Q: How does a helical binder cover a site where exposed aromatic and aliphatic side chains lie among glycine-rich loops and charged residues? It has to bury the greasy surface without stranding polar groups. The site belongs to a flavodoxin-like domain-containing protein from Bacillota.

Target: MKNKKYSIVYSSLTGNTKVLADAIHEALPQDECEYFGVSDTVIPSSELLYIGFWTDKGNADTKTLQLLSQLKNKQIFLFGTAGFGGSDIYFRKILSQVKQFIDASNVIVGEYMCQGRMPQSVRERYLKMKEAPDHPANLDVLIQNFDCALSHPDADDLERLRQAVRNSSF

Starting binder, 80 residues: QEDEEELFEDDEEDEENLSFAAILLEYGPHFQEFLAYRRQNGNNGSELEIFSEFAIFVLILEKKGFSRDEIFEELFAQYR

This is the structural model for those sequences.
């Protein structure tokens, strides 16, 4: 990597985004990291920011959107997780929504999203919905997604993340 | 303290997945029509792939205040 000081700031609901943040931190020079942790009210002074979010209703979580809206003249690497992972188009649309909160003075130097596991209670809720006689016919798609998500973030996800970090332009 | 609780909170409810369940309840028949349309027009992707695209479209337009019927019209206009 370039010899530029950086910070990693993330928001994580169930730990999935923290897994990504840890992998980025391990892949970068440890002595160049000025801040590694959850988002709060203080913006790190680093010019290069790795910013991580979990997906809430097709966008980043509120804490991440609030942080992003305050940033000026930064180089930003966006990373995130979502419980749904059926399509690269899905991830690209989420990233498009998130980028609307980023002022034009900033530069997006890279991005990555992958699927992340969900709590078992989600699957149980889907199964409960299937008990209703008028349940939607395609509830199985949500259950299939849940089952696919259980292993994510996996080693292949993390290697693709590392490649995105290595390939970022800054 | 609050950030630490959110960091380590093993929330049994994922906001995105609650939205997808709600989408399936509210838009299930619309998704079935969308899926059939995509198949007729040569999309061989998995049902999961096509639902992912449907669901994000719904989420975005609901945030913009579109009604269910408006969302359905816009969806087909985009994929026509």
């Amino acid at each position: 990597m370039k010899n530029k000081k950086y910070s990693i700031v993330y928001s994580s609901l169930t730990g999935n985004t923290k897994v990504l943040a840890d992998a980025i931190h391990e892949a970068l020079p440890q002595d160049e990291c000025e801040y590694f942790g959850v988002s709060d009210t203080v913006i790190p002074s680093s010019e290069l920011l790795y910013i991580g979010f979990w997906t809430d209703k097709g966008n980043a979580d509120t804490k991440t959107l609030q942080l992003l809206s305050q940033l000026k003249n930064k180089q930003i690497f966006l990373f995130g997780t979502a419980g749904f992972g059926g399509s690269d188009i899905y991830f690209r649309k989420i990233l498009s929504q998130v980028k609307q909160f980023i002022d034009a003075s900033n530069v997006i130097v890279g991005e990555y999203m992958c699927q992340g596991r969900m709590p078992q209670s989600v699957r149980e809720r889907y199964l409960k919905m299937k008990e209703a006689p008028d349940h939607p016919a395609n509830l199985d798609v949500l259950i299939q997604n849940f089952d696919c998500a259980l292993s994510h973030p996996d080693a292949d996800d993390l290697e693709r993340l590392r490649q995105a970090v290595r390939n970022s332009s800054f | 303290q609050e950030d630490e609780e959110e960091l380590f909170e093993d929330d049994e409810e994922d906001e995105e997945n609650l939205s997808f369940a709600a989408i399936l309840l509210e838009y299930g028949p619309h998704f079935q029509e969308f899926l059939a349309y995509r198949r007729q027009n040569g999309n061989n992707g998995s049902e999961l792939e096509i639902f992912s695209e449907f669901a994000i479209f719904v989420l975005i337009l609901e945030k913009k205040g579109f009604s269910r019927d408006e969302i359905f019209e816009e969806l087909f206009a985009q994929y026509r």

A: The binder meets it mainly with helices 2 and 3. Nothing here is measured in a lab: both the structures and the effect of each edit come from computer prediction. Each design is compared with the parent, the best design up to that point.

Q: What do E15P and F20H, both in helix 2, do?

A: Predicted binding is much stronger, and this design becomes the parent. Binder E15 sits against target D56, acid beside acid. Proline removes that repulsion and also touches target W54. H20 gives up the phenylalanine's contact with target L142, but still lies against target F84 and Y90 and adds a hydrogen bond to Y90. Either edit could account for the gain.

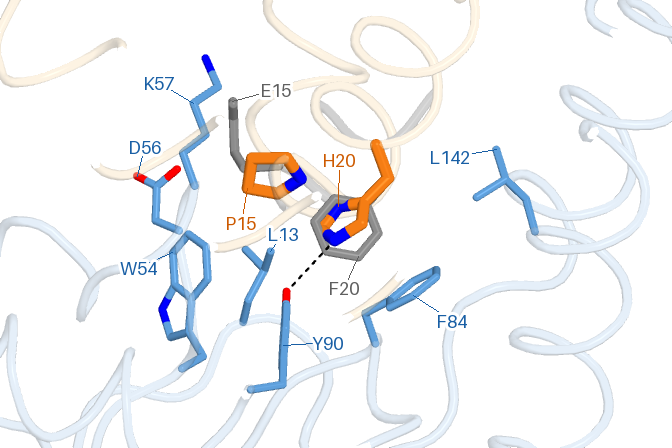
E15P and F20H near target W54, D56, F84 and Y90, with old side chains gray, new ones orange and target residues blue. These views use one predicted model apiece and draw its polar contacts as dashes; the discussion ignores those that don't recur across predictions.

Q: What about A21F in helix 2 with I60S in helix 3?

A: That design scores far below the parent. F21 reaches beyond target M129 to P136, L139 and L142, but binder L25 loses M129, which suggests crowding. Serine abandons the isoleucine's contacts with target K93 and Q97, and binder K63 lets go of target K57.

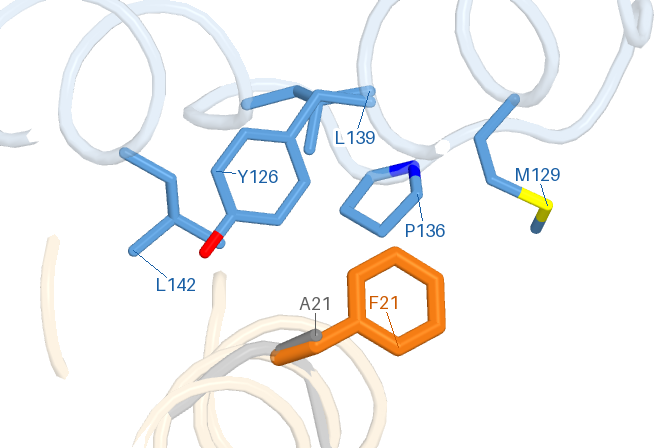
A21F beside target M129, P136, L139 and L142.

Q: And the neighboring edits L24Q and L25M?

A: The pair is predicted to be harmful. Binder L24 lies among target P136, N138, L139 and L142. Glutamine gains a hydrogen bond to the N138 backbone but loses L139, while M25 keeps target P136 and loses M129. One polar bond probably cannot repay the lost hydrophobic contact.

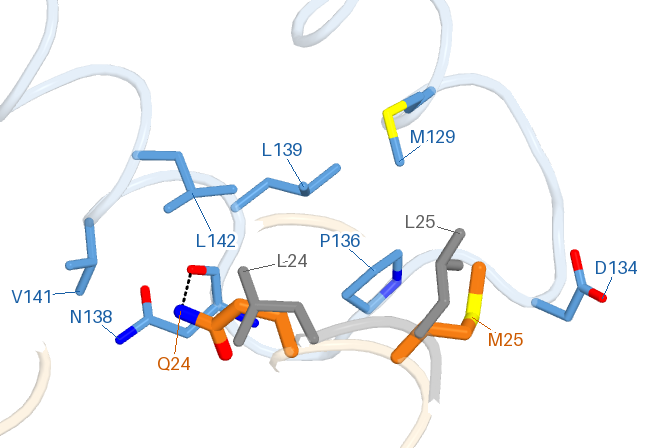
L24Q and L25M near target M129, P136, N138 and L139.

Q: How does N17L fare with E53K?

A: It is predicted to bind far worse, and the complex has no reliable arrangement from which to read new contacts. In the parent, binder N17 touches target M118 and V122 and hydrogen-bonds to Y126, while binder E53 hydrogen-bonds to target S87. Leucine may fit poorly, or reversing the charge at 53 may be costly.

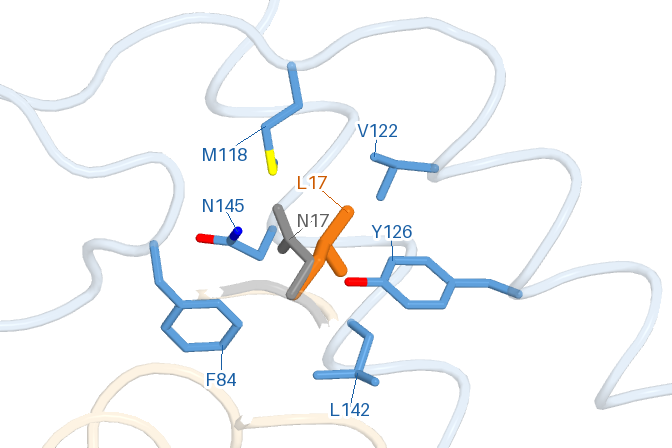
N17L laid onto the parent's pose, near target M118, V122 and Y126.

Q: What happens with L24F and L59A?

A: Predicted binding is much weaker. F24 trades target L142 for V141, and binder F31 and Q32 both lose target N138, as though the ring displaces them. In helix 3, alanine is too short to keep the leucine's contact with target K57.

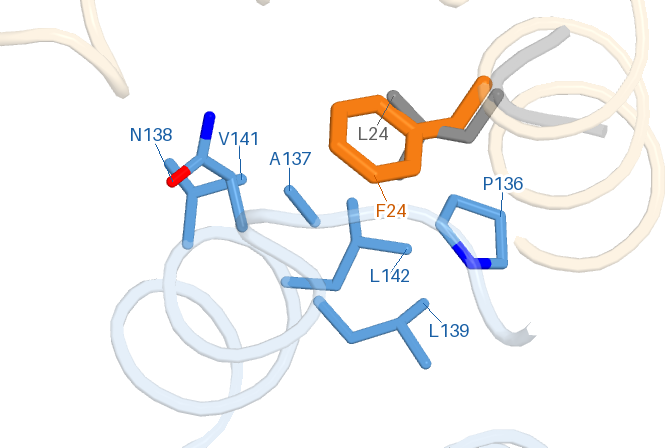
L24F among target P136, N138, L139, V141 and L142.

Q: Take S52N and K63A, both in helix 3.

A: The design scores below the parent. Binder S52 nestles against target F84, G86 and Y90, hydrogen-bonding to the G86 backbone. Asparagine bonds to the G85 backbone instead, and binder positions 48, 51 and 52 all lose target F84. The longer side chain may hold the helix off this loop. A63 also gives up a hydrogen bond to the backbone of target K57.

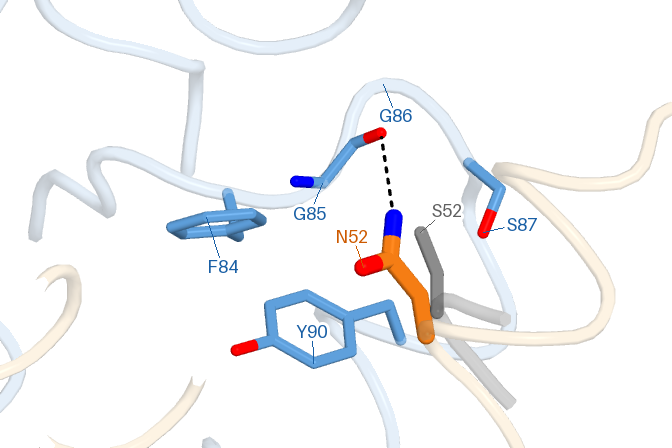
S52N beside target F84, G85, G86 and Y90.

Q: What comes of S19N and F31Y in helix 2?

A: They are predicted to bind worse as a pair. N19 rests on target K57, which serine only grazes, and Y31 touches target N138 just as phenylalanine does. Binder L48 loses target Q144, but the contacts offer no clear explanation.

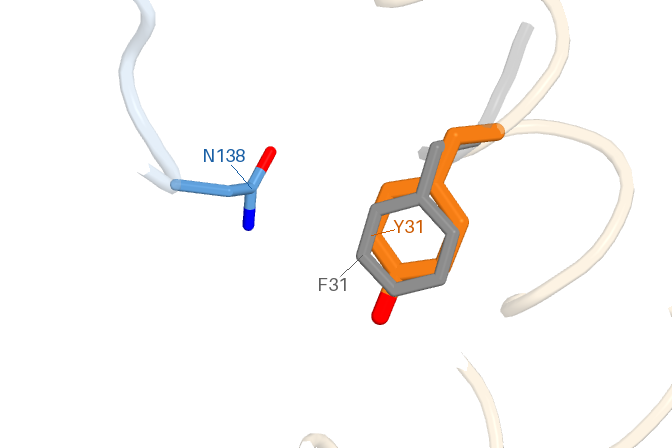
F31Y next to target N138.

Q: How about D14F, in the loop before helix 2, with N17A?

A: This design scores above the parent and takes its place. Binder D14 hardly reaches target V122, whereas phenylalanine settles among target T14, G83, M118, P119 and V122, a largely nonpolar hollow that should suit a ring better than a charge. A17 loses target M118 but keeps V122 and hydrogen-bonds to Y126 through its own backbone. Alanine may leave room for the ring, though neither edit is seen alone.

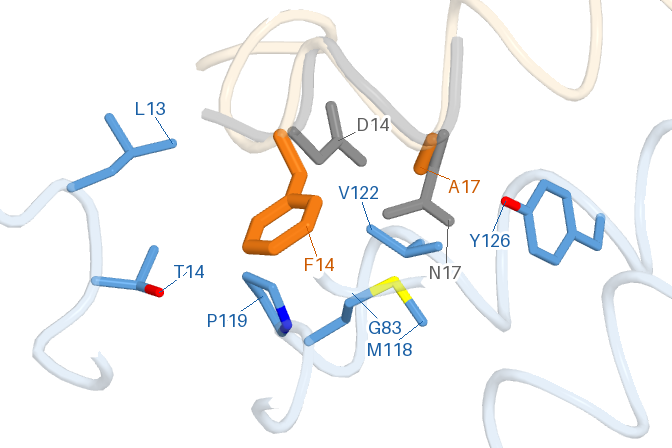
D14F and N17A near target T14, M118, P119, V122 and Y126.

Q: What do E13D and K63A do to this parent?

A: They are predicted to be harmless, with no real gain, so the parent stays. In the loop, D13 keeps the hydrogen bond to target S121 and adds a salt bridge to R125. Binder K63 by now only brushes target K57 and N59, so alanine has little to lose.

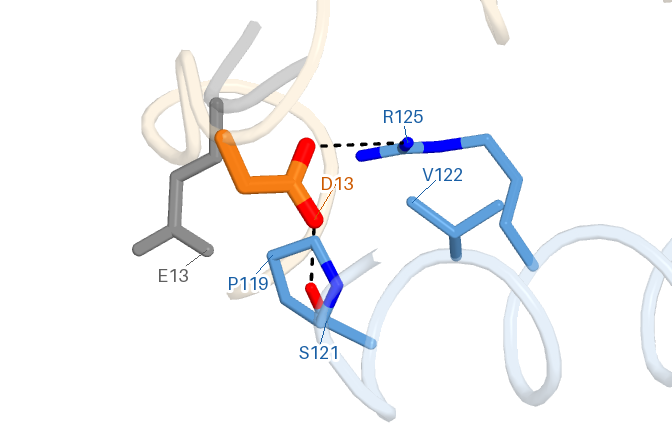
E13D near target S121 and R125.

Q: And L24F together with L48F in helix 3?

A: Predicted binding is weaker. F24 keeps the leucine's partners and adds target V141, but binder F31 and Q32 again lose target N138. F48 retains target V141, Q144 and N145 and reaches C148, yet it leaves F84, as does binder F51. The larger rings seem to gain contacts at their neighbors' expense.

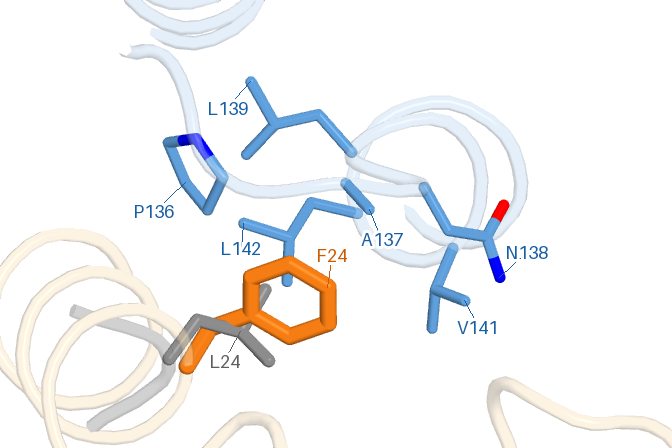
L24F against target P136, N138, L139, V141 and L142.

Q: What is the result of F14K with S52W?

A: The combination is predicted to be very harmful. Lysine makes no lasting contact in the hollow that binder F14 fills. Tryptophan loses the serine's hydrogen bond to target G86 and its contacts with F84 and Y90, reaching toward N145 and C148 instead. The whole binder shifts, and binder E16 loses its bond to the target F84 backbone. An emptied hollow and an overfilled site could both contribute.

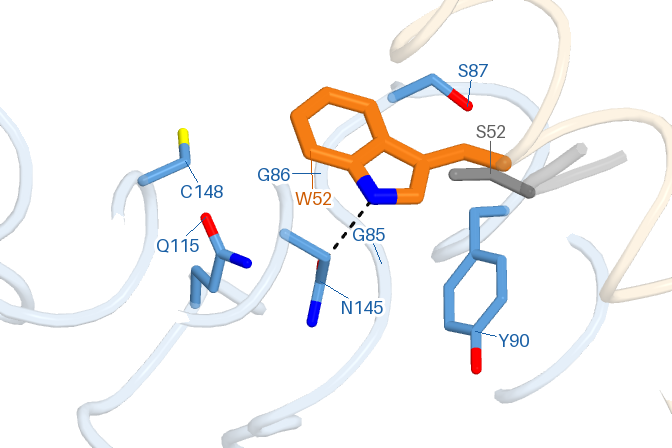
S52W near target G85, G86, N145 and C148.

Q: What about A21D in helix 2 and E47R in helix 3?

A: The design is predicted to bind much worse, and its placement on the target is too uncertain to describe. In the parent, binder A21 rests on target M129, a poor setting for a charge. Binder E47 touches target V141 and hydrogen-bonds to N138, an arrangement arginine may not reproduce.

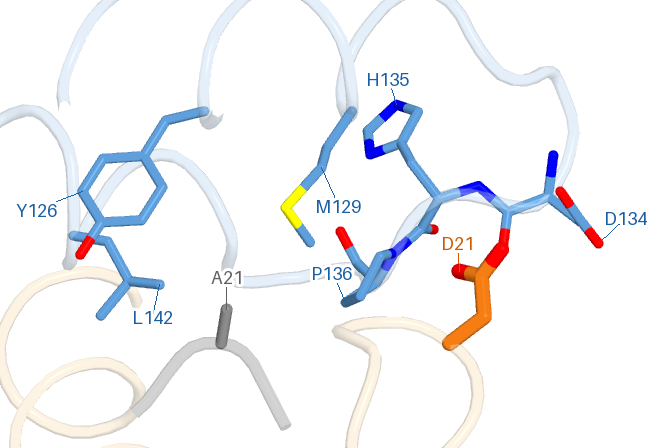
A21D laid onto the parent's pose, near target Y126, M129 and P136.

Q: How do F51M and E53L in helix 3 fare?

A: Together they score far below the parent, and the binder shifts position. M51 keeps target V141 and L142 and gains N138, but loses the ring-to-ring contact with F84. L53 still touches target I89 but cannot hydrogen-bond to S87 as glutamate does. Both edits thus remove a link to the same target loop, which may explain the movement.

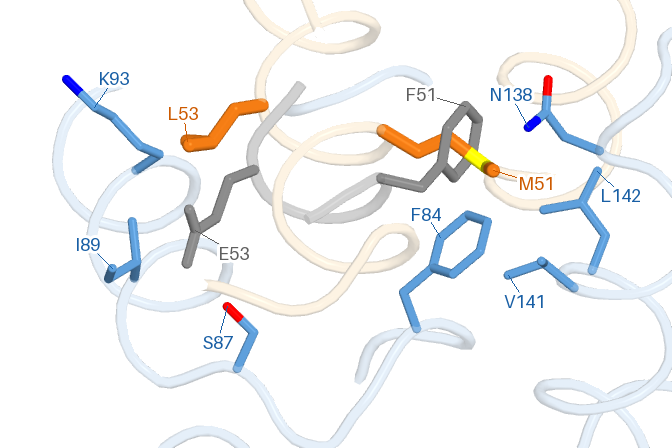
F51M and E53L near target F84, S87, I89 and V141.

Q: And L25I with F31L?

A: The design scores about level with the parent and is not carried forward. I25 keeps target M129 and P136, and L31 keeps target N138. These positions appear to accept another hydrophobic side chain that preserves their contacts.

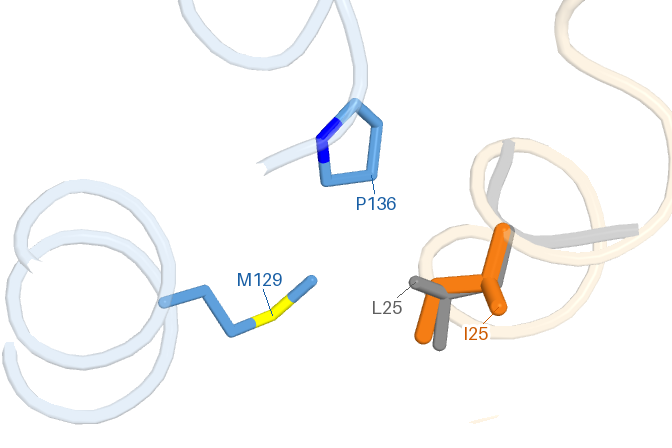
L25I beside target M129 and P136.

Q: What do I56V and K63S in helix 3 change?

A: Predicted binding is essentially unchanged, and the parent stays. Valine loses target G58 and I94 but holds Y90 and K93, apparently the contacts that matter more. S63 makes no steady contact, where lysine has only a marginal one.

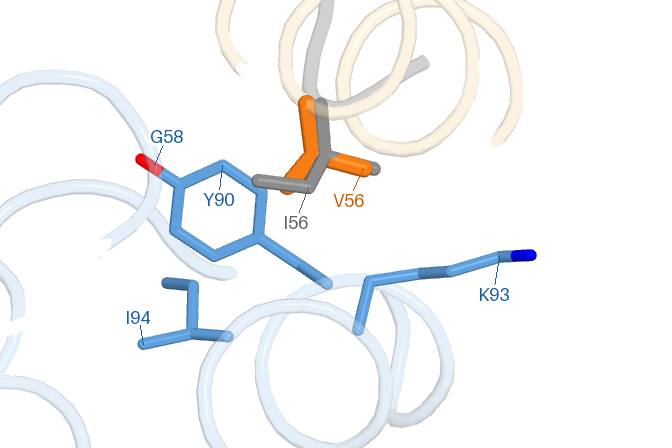
I56V among target G58, Y90, K93 and I94.

Q: What happens when A17I joins L48F?

A: Predicted binding is far weaker. I17 presses on target V122 and Y126 without the alanine's backbone hydrogen bond. Nearby, binder F14 and E16 lose target G83 and binder H20 loses its packing against target Y90, so the branched side chain may be a wedge. F48 swings from target V141 and Q144 toward G85 and G86, and may share the blame.

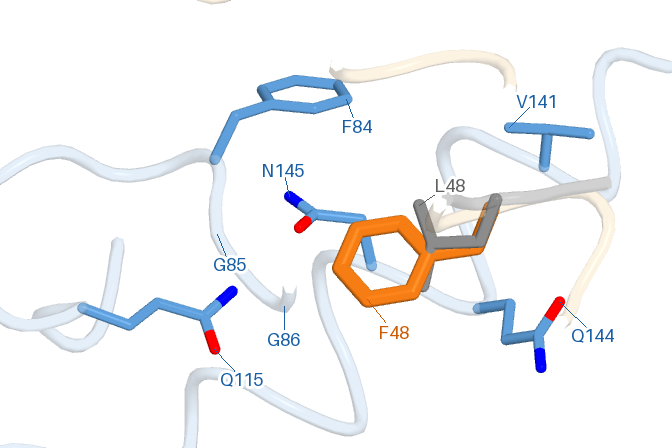
L48F near target F84, G85, G86, V141 and N145.

Q: And S52N paired with I56V?

A: This design is predicted to bind worse. N52 again trades the backbone bond to target G86 for one to G85. Binder H20 loses its hydrogen bond to target Y90, and binder L48 loses target F84 and Q144. V56 makes the same contacts as it does alongside K63S, where it is tolerated, so asparagine is the likelier cause.

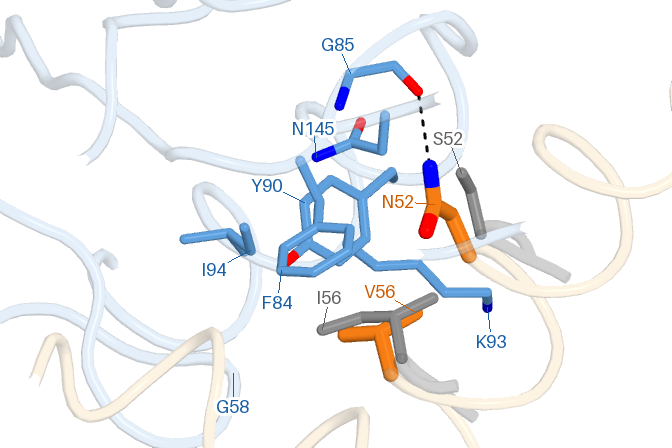
S52N and I56V near target F84, G85, Y90 and K93.

Q: What about F31I with I60R?

A: The design scores far below the parent. Unlike phenylalanine or leucine, I31 fails to hold target N138. R60 keeps target Q97 but replaces the isoleucine's packing on target K93 with a positive charge close to that lysine, which is probably repulsive. Binder S52 also loses its hold on target G86.

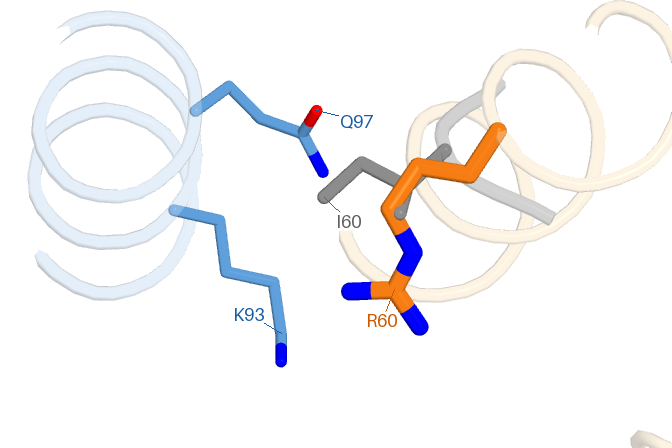
I60R beside target K93 and Q97.

Q: Which design comes out best overall?

A: The one carrying D14F, E15P, N17A and F20H. It is predicted to bind much better than the starting binder, with a confidently modelled interface.

Final binder: QEDEEELFEDDEEFPEALSHAAILLEYGPHFQEFLAYRRQNGNNGSELEIFSEFAIFVLILEKKGFSRDEIFEELFAQYR

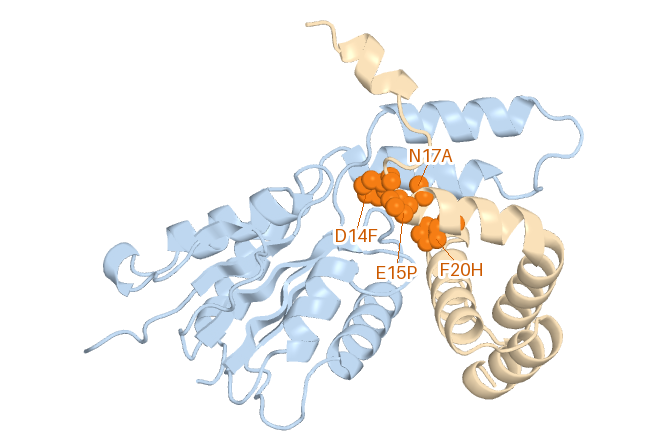
The final complex, with the target pale blue, the binder pale orange and side chains that differ from the start as orange spheres.

Q: So what does this target want from a binder?

A: Because the edits come in pairs, any rule for one position is an inference. Around the start of helix 2, the predictions favor an aromatic ring at binder 14 for the hollow by target M118 and P119, proline rather than an acid at 15 beside target D56, and a small residue at 17. Binder E16 and H20 supply hydrogen bonds to target Y90. Further along, they favor alanine at 21, leucine at 24 and leucine or isoleucine at 25 against target M129 to L142, with phenylalanine or leucine at 31.

On helix 3, they favor binder L48 and F51 on target F84 and V141, a small serine at 52 against target G86, and glutamates at 47 and 53 for target N138 and S87. Aliphatic side chains suit binder 56, 59 and 60, while 63 matters little in the final design.

The predictions disfavor extra bulk at binder 17, 21, 24, 48 and 52, charges at 14 and 21, and a positive charge facing target K93. An added contact seems of little use here when it pushes a neighbor off the target.